# Editing a minibinder against acylphosphatase

A loop tryptophan is the most distinctive residue of this site on acylphosphatase, and around it lie a proline-rich loop, a helix bearing charged side chains and the protein's C-terminal tail. The binder is a helical protein of 70 residues. All structures and outcomes here are computed predictions, and none is a laboratory measurement.

Target sequence: MNDTKAVNALISGKVQGVWYRAWTVDEARKRGLAGWVRNRKDGTVEAVFAGPAEQVDDMVQACHQGPPLAKVAGVAVTPASSPHGESFEQRSTY

Starting binder: QNFGLTDELFAKEIARLYAEAEAASSEEERKAAEEQLRSDLKELRQAYREARKDPELARRFAEMLERRQQ

Predicted complex (target, then binder):
């Protein structure tokens, strides 16, 4: 179906130490999205969102705001392979 | 001053994180859950300290935690 997609989002700014990953898990699960989120050693947050295209796009828009303590400088989006499975989980720091 | 980030709210989020970690069913899942719990607790403490420095941030962070606990 043409109504699904998967993206990688690389989120920059003040985004670590601000509850970003937990917020991401909650928001992605509310939208029925599969994928994962993790911190990266360079200070960014990386996520993969997969599911209905409208929900993926809405999730990416939400990432520009993030949780209250976040100061998002940018969200860089590229196409991604769909993750295996239907869950959304945190991954260890990369 | 707590600005809505009460000790009770903080304790409830900690308890929620422990409950999530205890849902693990295999030894490998338990190890991963323990590492995730340590990471979450560290980040929660850091976020709590930062939020308390600014009344508006404290209020908004408290509201987010309350929604997670409903």
């Amino acid at each position: 179906m043409n109504d699904t997609k998967a993206v990688n989002a690389l989120i920059s700014g003040k985004v670590q130490g601000v509850w970003y990953r937990a917020w991401t898990v909650d928001e992605a699960r509310k939208r029925g999205l599969a994928g994962w989120v993790r911190n990266r050693k360079d200070g960014t947050v990386e996520a993969v969102f997969a599911g209905p295209a409208e929900q993926v796009d809405d999730m990416v828009q939400a990432c520009h705001q993030g949780p209250p303590l976040a100061k998002v400088a940018g969200v860089a989006v590229t196409p991604a392979s769909s993750p295996h499975g239907e869950s959304f989980e945190q991954r260890s720091t990369y | 001053q707590n600005f809505g980030l009460t000790d009770e709210l903080f304790a409830k989020e900690i308890a929620r994180l422990y409950a999530e970690a205890e849902a693990a069913s295999s030894e490998e899942e338990r190890k991963a859950a323990e590492e995730q719990l340590r990471s979450d607790l560290k980040e929660l403490r850091q976020a709590y300290r930062e939020a308390r420095k600014d009344p508006e941030l404290a209020r908004r962070f408290a509201e987010m935690l309350e929604r997670r606990q409903q």

Each step edits the best design so far, initially the starting binder, and is compared with it.

## Histidine in place of Gln36

Gln36, in the binder's second helix, packs against and hydrogen-bonds to target Gln90. With histidine there, the calculation shows no preference, and the edit is not kept. His36 rests on target Arg91 and bonds to the Ser92 backbone, apparently trading one hold on the tail for another.

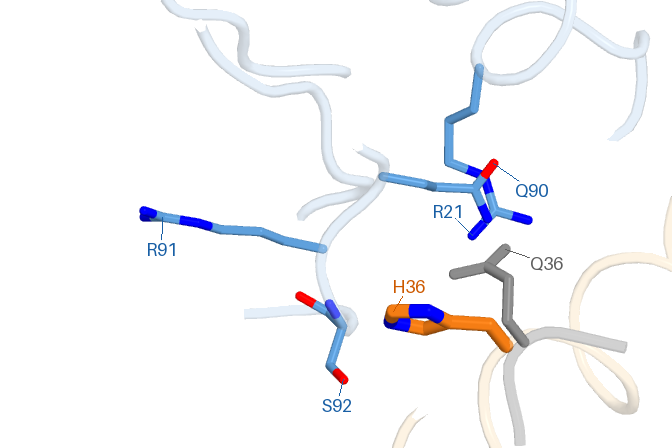
Histidine in place of Gln36 near target Gln90, Arg91 and Ser92, with the old side chain gray, the new one orange and target residues blue. Only one of the repeated predictions is pictured each time, with dashes for its possible hydrogen bonds; the discussion ignores those that don't recur across predictions.

## Methionine in place of Leu44

Leu44, also in the second helix, lies against the target's loop tryptophan, Trp19. Methionine is disfavored by the calculation and dropped. No reliable complex is predicted; a flexible, unbranched chain may support the ring less well than leucine.

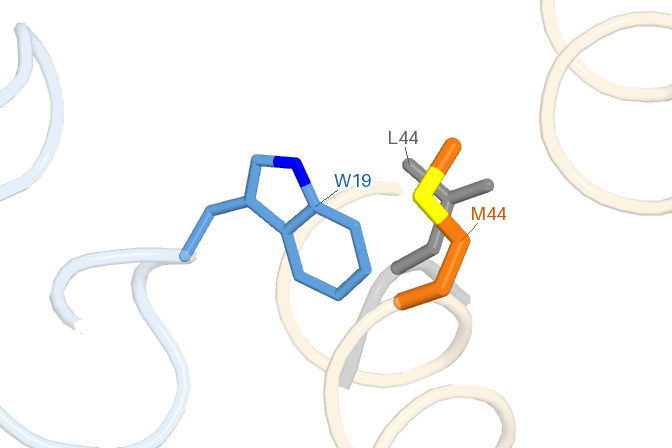
Methionine in place of Leu44, beside target Trp19.

## Leucine in place of Phe61

From the binder's third helix, Phe61 touches target Trp19 and Leu69. The calculation strongly disfavors leucine, so phenylalanine stays. The binder's placement becomes uncertain, perhaps because leucine cannot reproduce the broad, flat face of the ring.

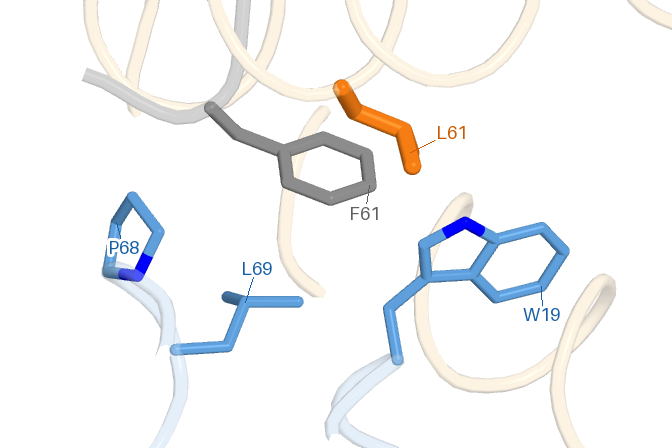
Leucine in place of Phe61, with target Trp19, Pro68 and Leu69.

## Aspartate in place of Glu43

Glu43, in the binder's second helix, packs on target Gly17 and Trp19, hydrogen-bonds to the backbone from Val18 to Tyr20, and forms a salt bridge with Arg21. Aspartate is strongly favored by the calculation, giving a new best design so far.

Asp43 keeps the packing and salt bridge, while its backbone bonds shift to target Gly17, Val18 and Trp19. Binder Ala47 gains a backbone-to-backbone bond with target Gly17, and binder Leu65 reaches target Trp19. Loop NH groups suit a carboxylate, and the shorter side chain probably lets the helix settle closer.

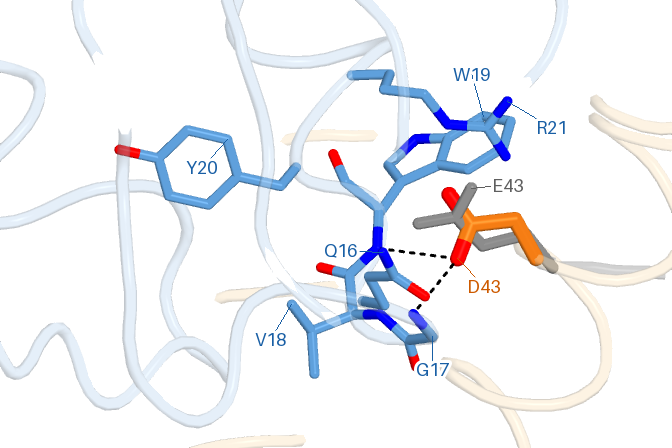
Aspartate in place of Glu43, beside the target stretch from Gln16 to Arg21.

## Arginine in place of Ala32, glutamate in place of Ser39

Both positions are in the binder's second helix: Ala32 has no lasting target contact, and Ser39 hydrogen-bonds to target Arg21. The pair makes little difference to the calculation and is set aside. Arg32 finds no steady partner, while Glu39 forms a salt bridge with target Arg21 and bonds to Thr93. Lost bonds from binder Gln36 and Ala47 may offset this.

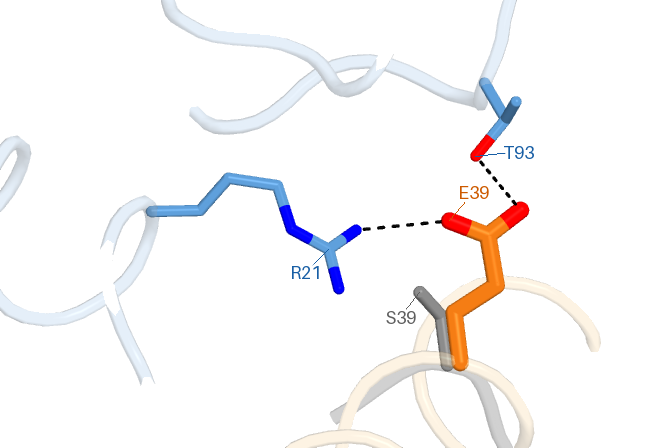
Glutamate in place of Ser39, with target Arg21 and Thr93.

## Tyrosine in place of Phe61

In the best design so far, Phe61 packs on target Trp19. Tyrosine adds only a hydroxyl, yet is heavily disfavored and discarded. The model cannot place the binder with confidence, suggesting that this nonpolar spot has no room or partner for the hydroxyl.

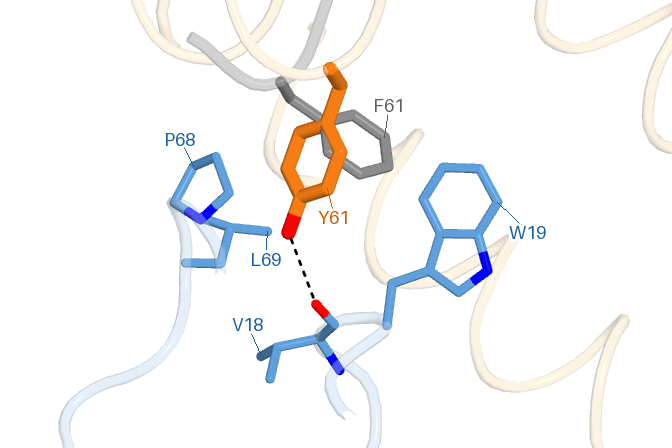
Tyrosine in place of Phe61, among target Val18, Trp19, Pro68 and Leu69.

## Glutamate in place of Phe61, leucine in place of Met64

Phe61 meets target Trp19, and Met64, a turn further along the binder, spans target Trp19, Trp23, Pro67 and Pro68. The calculation strongly disfavors the pair, and neither edit is kept. No dependable pose emerges. Burying a charge is a plausible cause, but the effects cannot be separated.

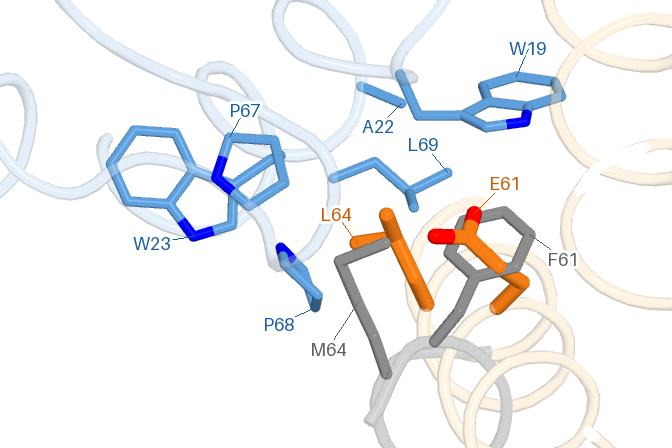
Glutamate in place of Phe61 and leucine in place of Met64, near target Trp19, Trp23, Pro67 and Pro68.

## Glutamate in place of Ser39

This edit now comes alone, replacing the serine that bonds to target Arg21. It is neither favored nor disfavored, and serine remains. Glu39 again pairs with target Arg21 and bonds to Thr93, while binder Gln36 loses its bond to target Gln90. An exposed salt bridge may gain little, since water already satisfies both charges.

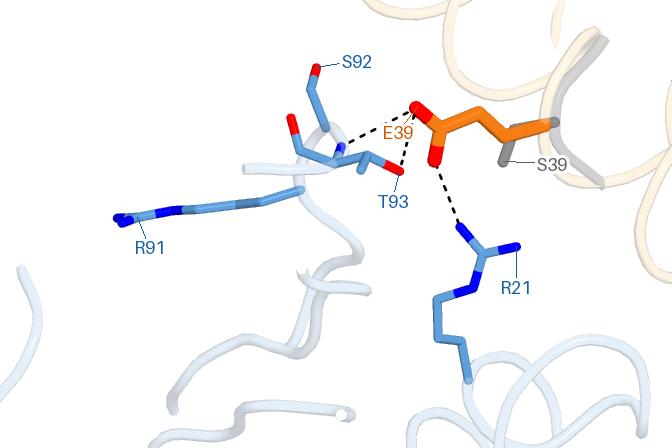
Glutamate in place of Ser39, with target Arg21, Arg91, Ser92 and Thr93.

## Valine in place of Ser39, aspartate in place of Glu50

Ser39 bonds to target Arg21; Glu50, later in the same binder helix, pairs with target Lys14 and packs on Leu69. Together the edits are strongly disfavored and dropped. Val39 only grazes target Arg21, and Asp50 hardly reaches target Gly17 and Leu69. Either the missing hydroxyl or the shorter acid could be responsible.

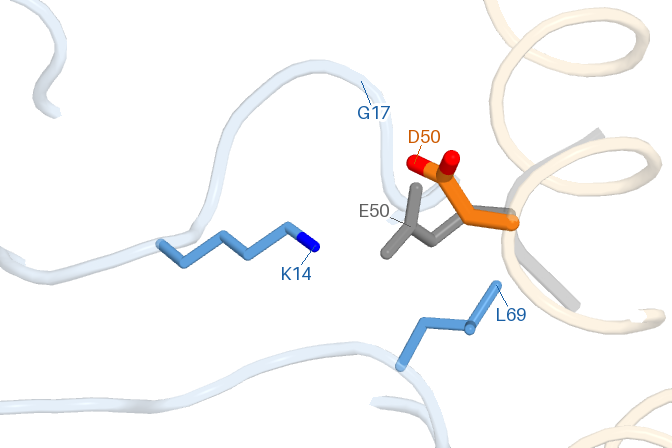
Aspartate in place of Glu50, with target Lys14, Gly17 and Leu69.

## Arginine in place of Ala32

Ala32, which has no steady target contact, is now edited alone. The calculation is indifferent, and alanine stays. Arg32 also stays clear of the target, which likely explains the result.

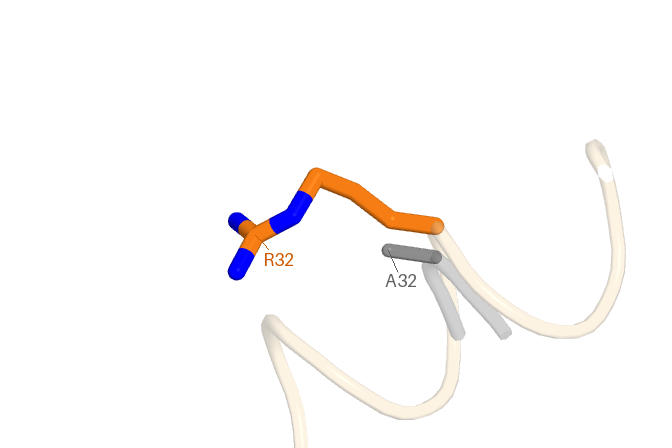
Arginine in place of Ala32, with no target residue near enough to draw.

## Leucine in place of Arg68

Near the binder's C-terminus, Arg68 packs against target Asp26, forms a salt bridge with it and bonds to the Ala22 backbone. Leucine is sharply disfavored by the calculation and is not adopted. It touches both target residues but can make neither polar link, the likely cost. Bonds from binder Gln36, Ser39 and Asp43 also disappear, although Glu13 and Asp40 gain others.

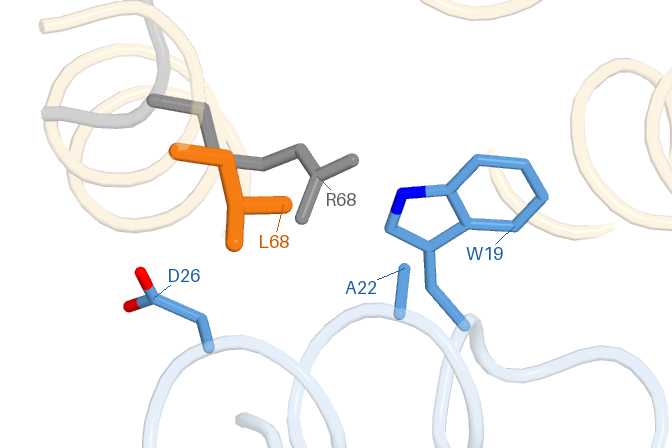
Leucine in place of Arg68, with target Trp19, Ala22 and Asp26.

## Arginine in place of Phe61

Here arginine replaces the binder ring that rests on target Trp19. The calculation strongly disfavors it, so Phe61 remains. The predicted pose is unreliable; arginine can stack on tryptophan, but its charge probably suits these nonpolar surroundings poorly.

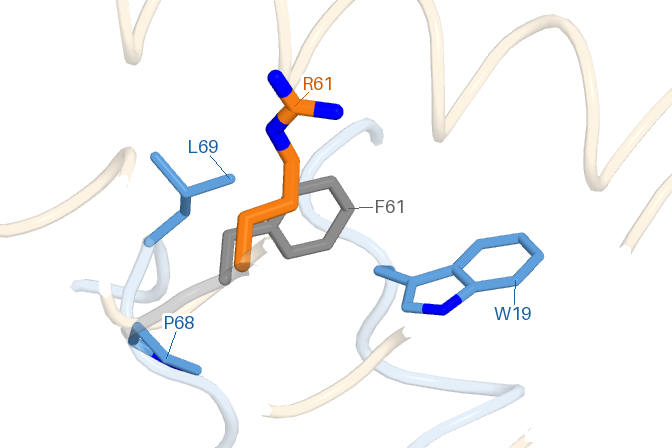
Arginine in place of Phe61, laid onto the earlier design's pose, with target Trp19, Pro68 and Leu69.

## Valine in place of Phe61

Valine offers a small, branched substitute for the same ring against target Trp19. It is heavily disfavored and dropped. With no trustworthy pose to inspect, the inference is that hydrophobicity without phenylalanine's size and shape is insufficient.

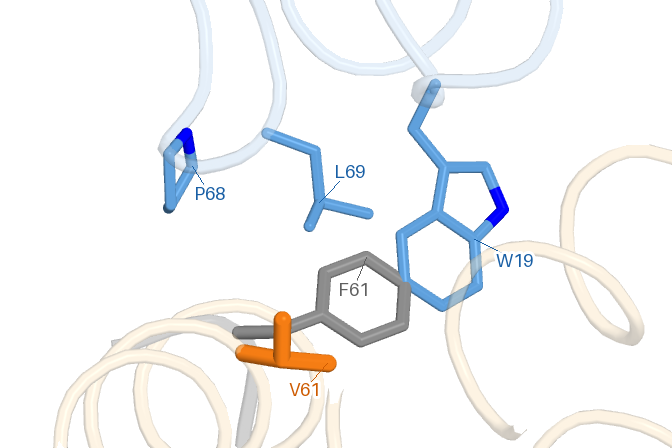
Valine in place of Phe61, with target Trp19, Pro68 and Leu69.

## Isoleucine in place of Gln36, methionine in place of Leu44

Gln36 packs on and bonds to target Gln90, while Leu44 supports target Trp19. This combination is strongly disfavored and discarded. Ile36 packs on target Gln90 and Arg91, and Met44 still meets Trp19, but binder Asp43 and Ala47 lose bonds to the target loop. Methionine was disfavored earlier, so isoleucine's share is unclear.

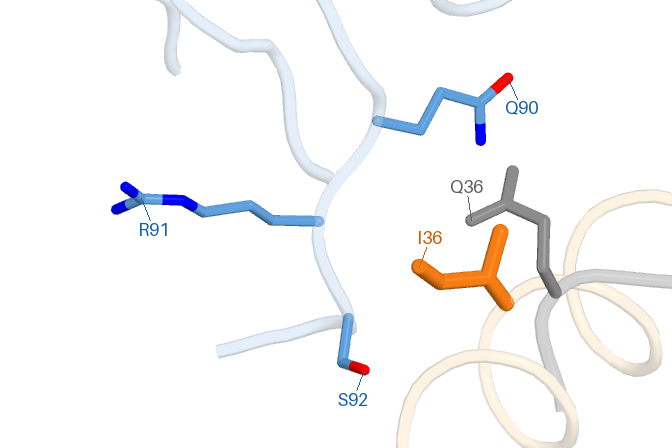
Isoleucine in place of Gln36, with target Gln90, Arg91 and Ser92.

## Leucine in place of Gln36, asparagine in place of Asp40

Gln36 and Asp40, a turn apart on the binder, both bond to target Gln90; Gln36 also packs on it, and Asp40 on target Trp19. The calculation favors the pair, which joins Asp43 in the best design so far.

Leu36 packs on target Gln90, Asn40 keeps the hydrogen bond, and binder Glu35 gains one to target Ser92. Removing a charge near Asp43 may help, as may leucine's liking for helices, but neither edit is tested alone. Binder Asp43 and Ala47 lose loop bonds just as in the previous step, so those losses explain neither outcome by themselves.

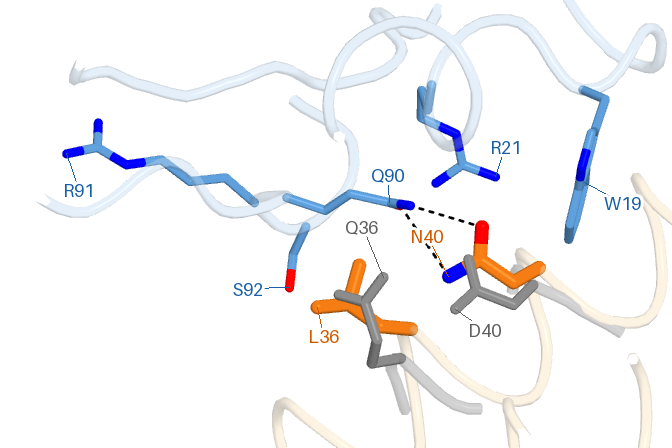
Leucine in place of Gln36 and asparagine in place of Asp40, with target Trp19, Arg21, Gln90, Arg91 and Ser92.

## Tyrosine in place of Leu36

Leu36 lies against target Gln90. Tyrosine is strongly disfavored by the calculation, and leucine stays. Tyr36 still packs there and binder Asn40 now touches target Trp19, but binder Glu35 loses its bond to target Ser92. A ring larger than the histidine tolerated earlier may crowd the tail.

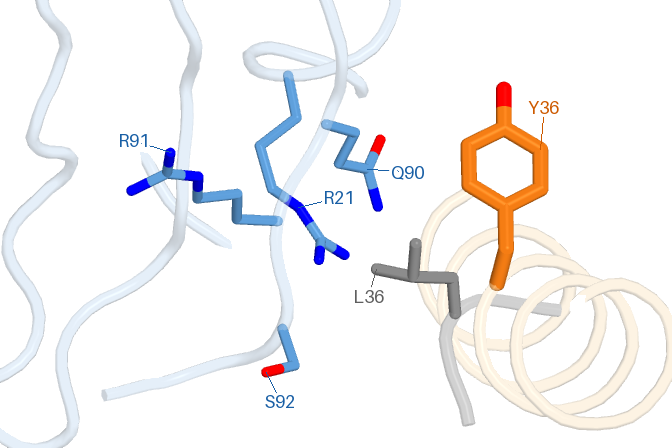
Tyrosine in place of Leu36, with target Arg21, Gln90, Arg91 and Ser92.

## Isoleucine in place of Met64, tyrosine in place of Arg68

Met64 covers target Trp19, Trp23, Pro67 and Pro68, and Arg68 pairs with target Asp26. The calculation heavily disfavors these edits, and both are dropped. Neither new residue holds a target contact, and the binder shifts: its Glu13 and Leu17 leave target Trp19, which its Phe10 now meets. Losing either anchor could explain the move.

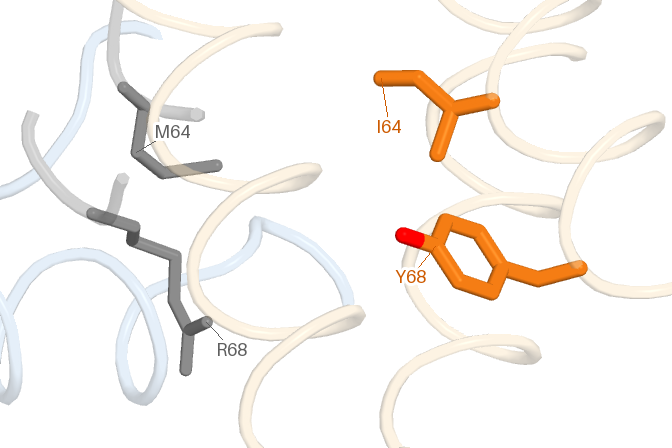
Isoleucine in place of Met64 and tyrosine in place of Arg68, with the old binder laid onto the new pose and no target residue near enough to draw.

## The resulting design

The best design overall carries Leu36, Asn40 and Asp43. It is strongly favored over the start, with a confidently predicted interface.

Final binder: QNFGLTDELFAKEIARLYAEAEAASSEEERKAAEELLRSNLKDLRQAYREARKDPELARRFAEMLERRQQ

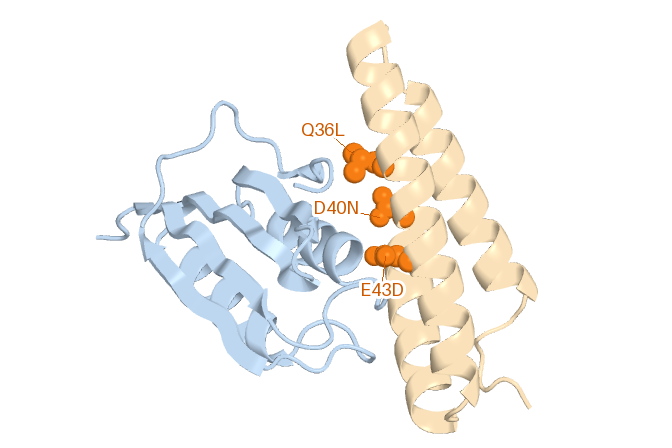
The final complex, with the target pale blue, the binder pale orange and side chains that differ from the start as orange spheres.

## What the target wants

The predictions favor a closely fitted, largely nonpolar surround for target Trp19. Binder position 61 wants phenylalanine, with smaller, charged and hydroxyl-bearing replacements all disfavored, and position 44 prefers leucine to methionine. Met64 links the target's tryptophans and prolines, though it is never edited alone.

Around this core, the calculation favors a short acid at binder position 43, facing the target's loop and Arg21, and arginine at 68, opposite target Asp26. Toward the target's tail, it favors Leu36 with Asn40. Position 39 accepts serine or glutamate, and alanine or arginine serves equally at 32.

The edits to avoid, by these predictions, are replacing Phe61, removing the polar head of Arg68, putting tyrosine at 36, and combining valine at 39 with aspartate at 50.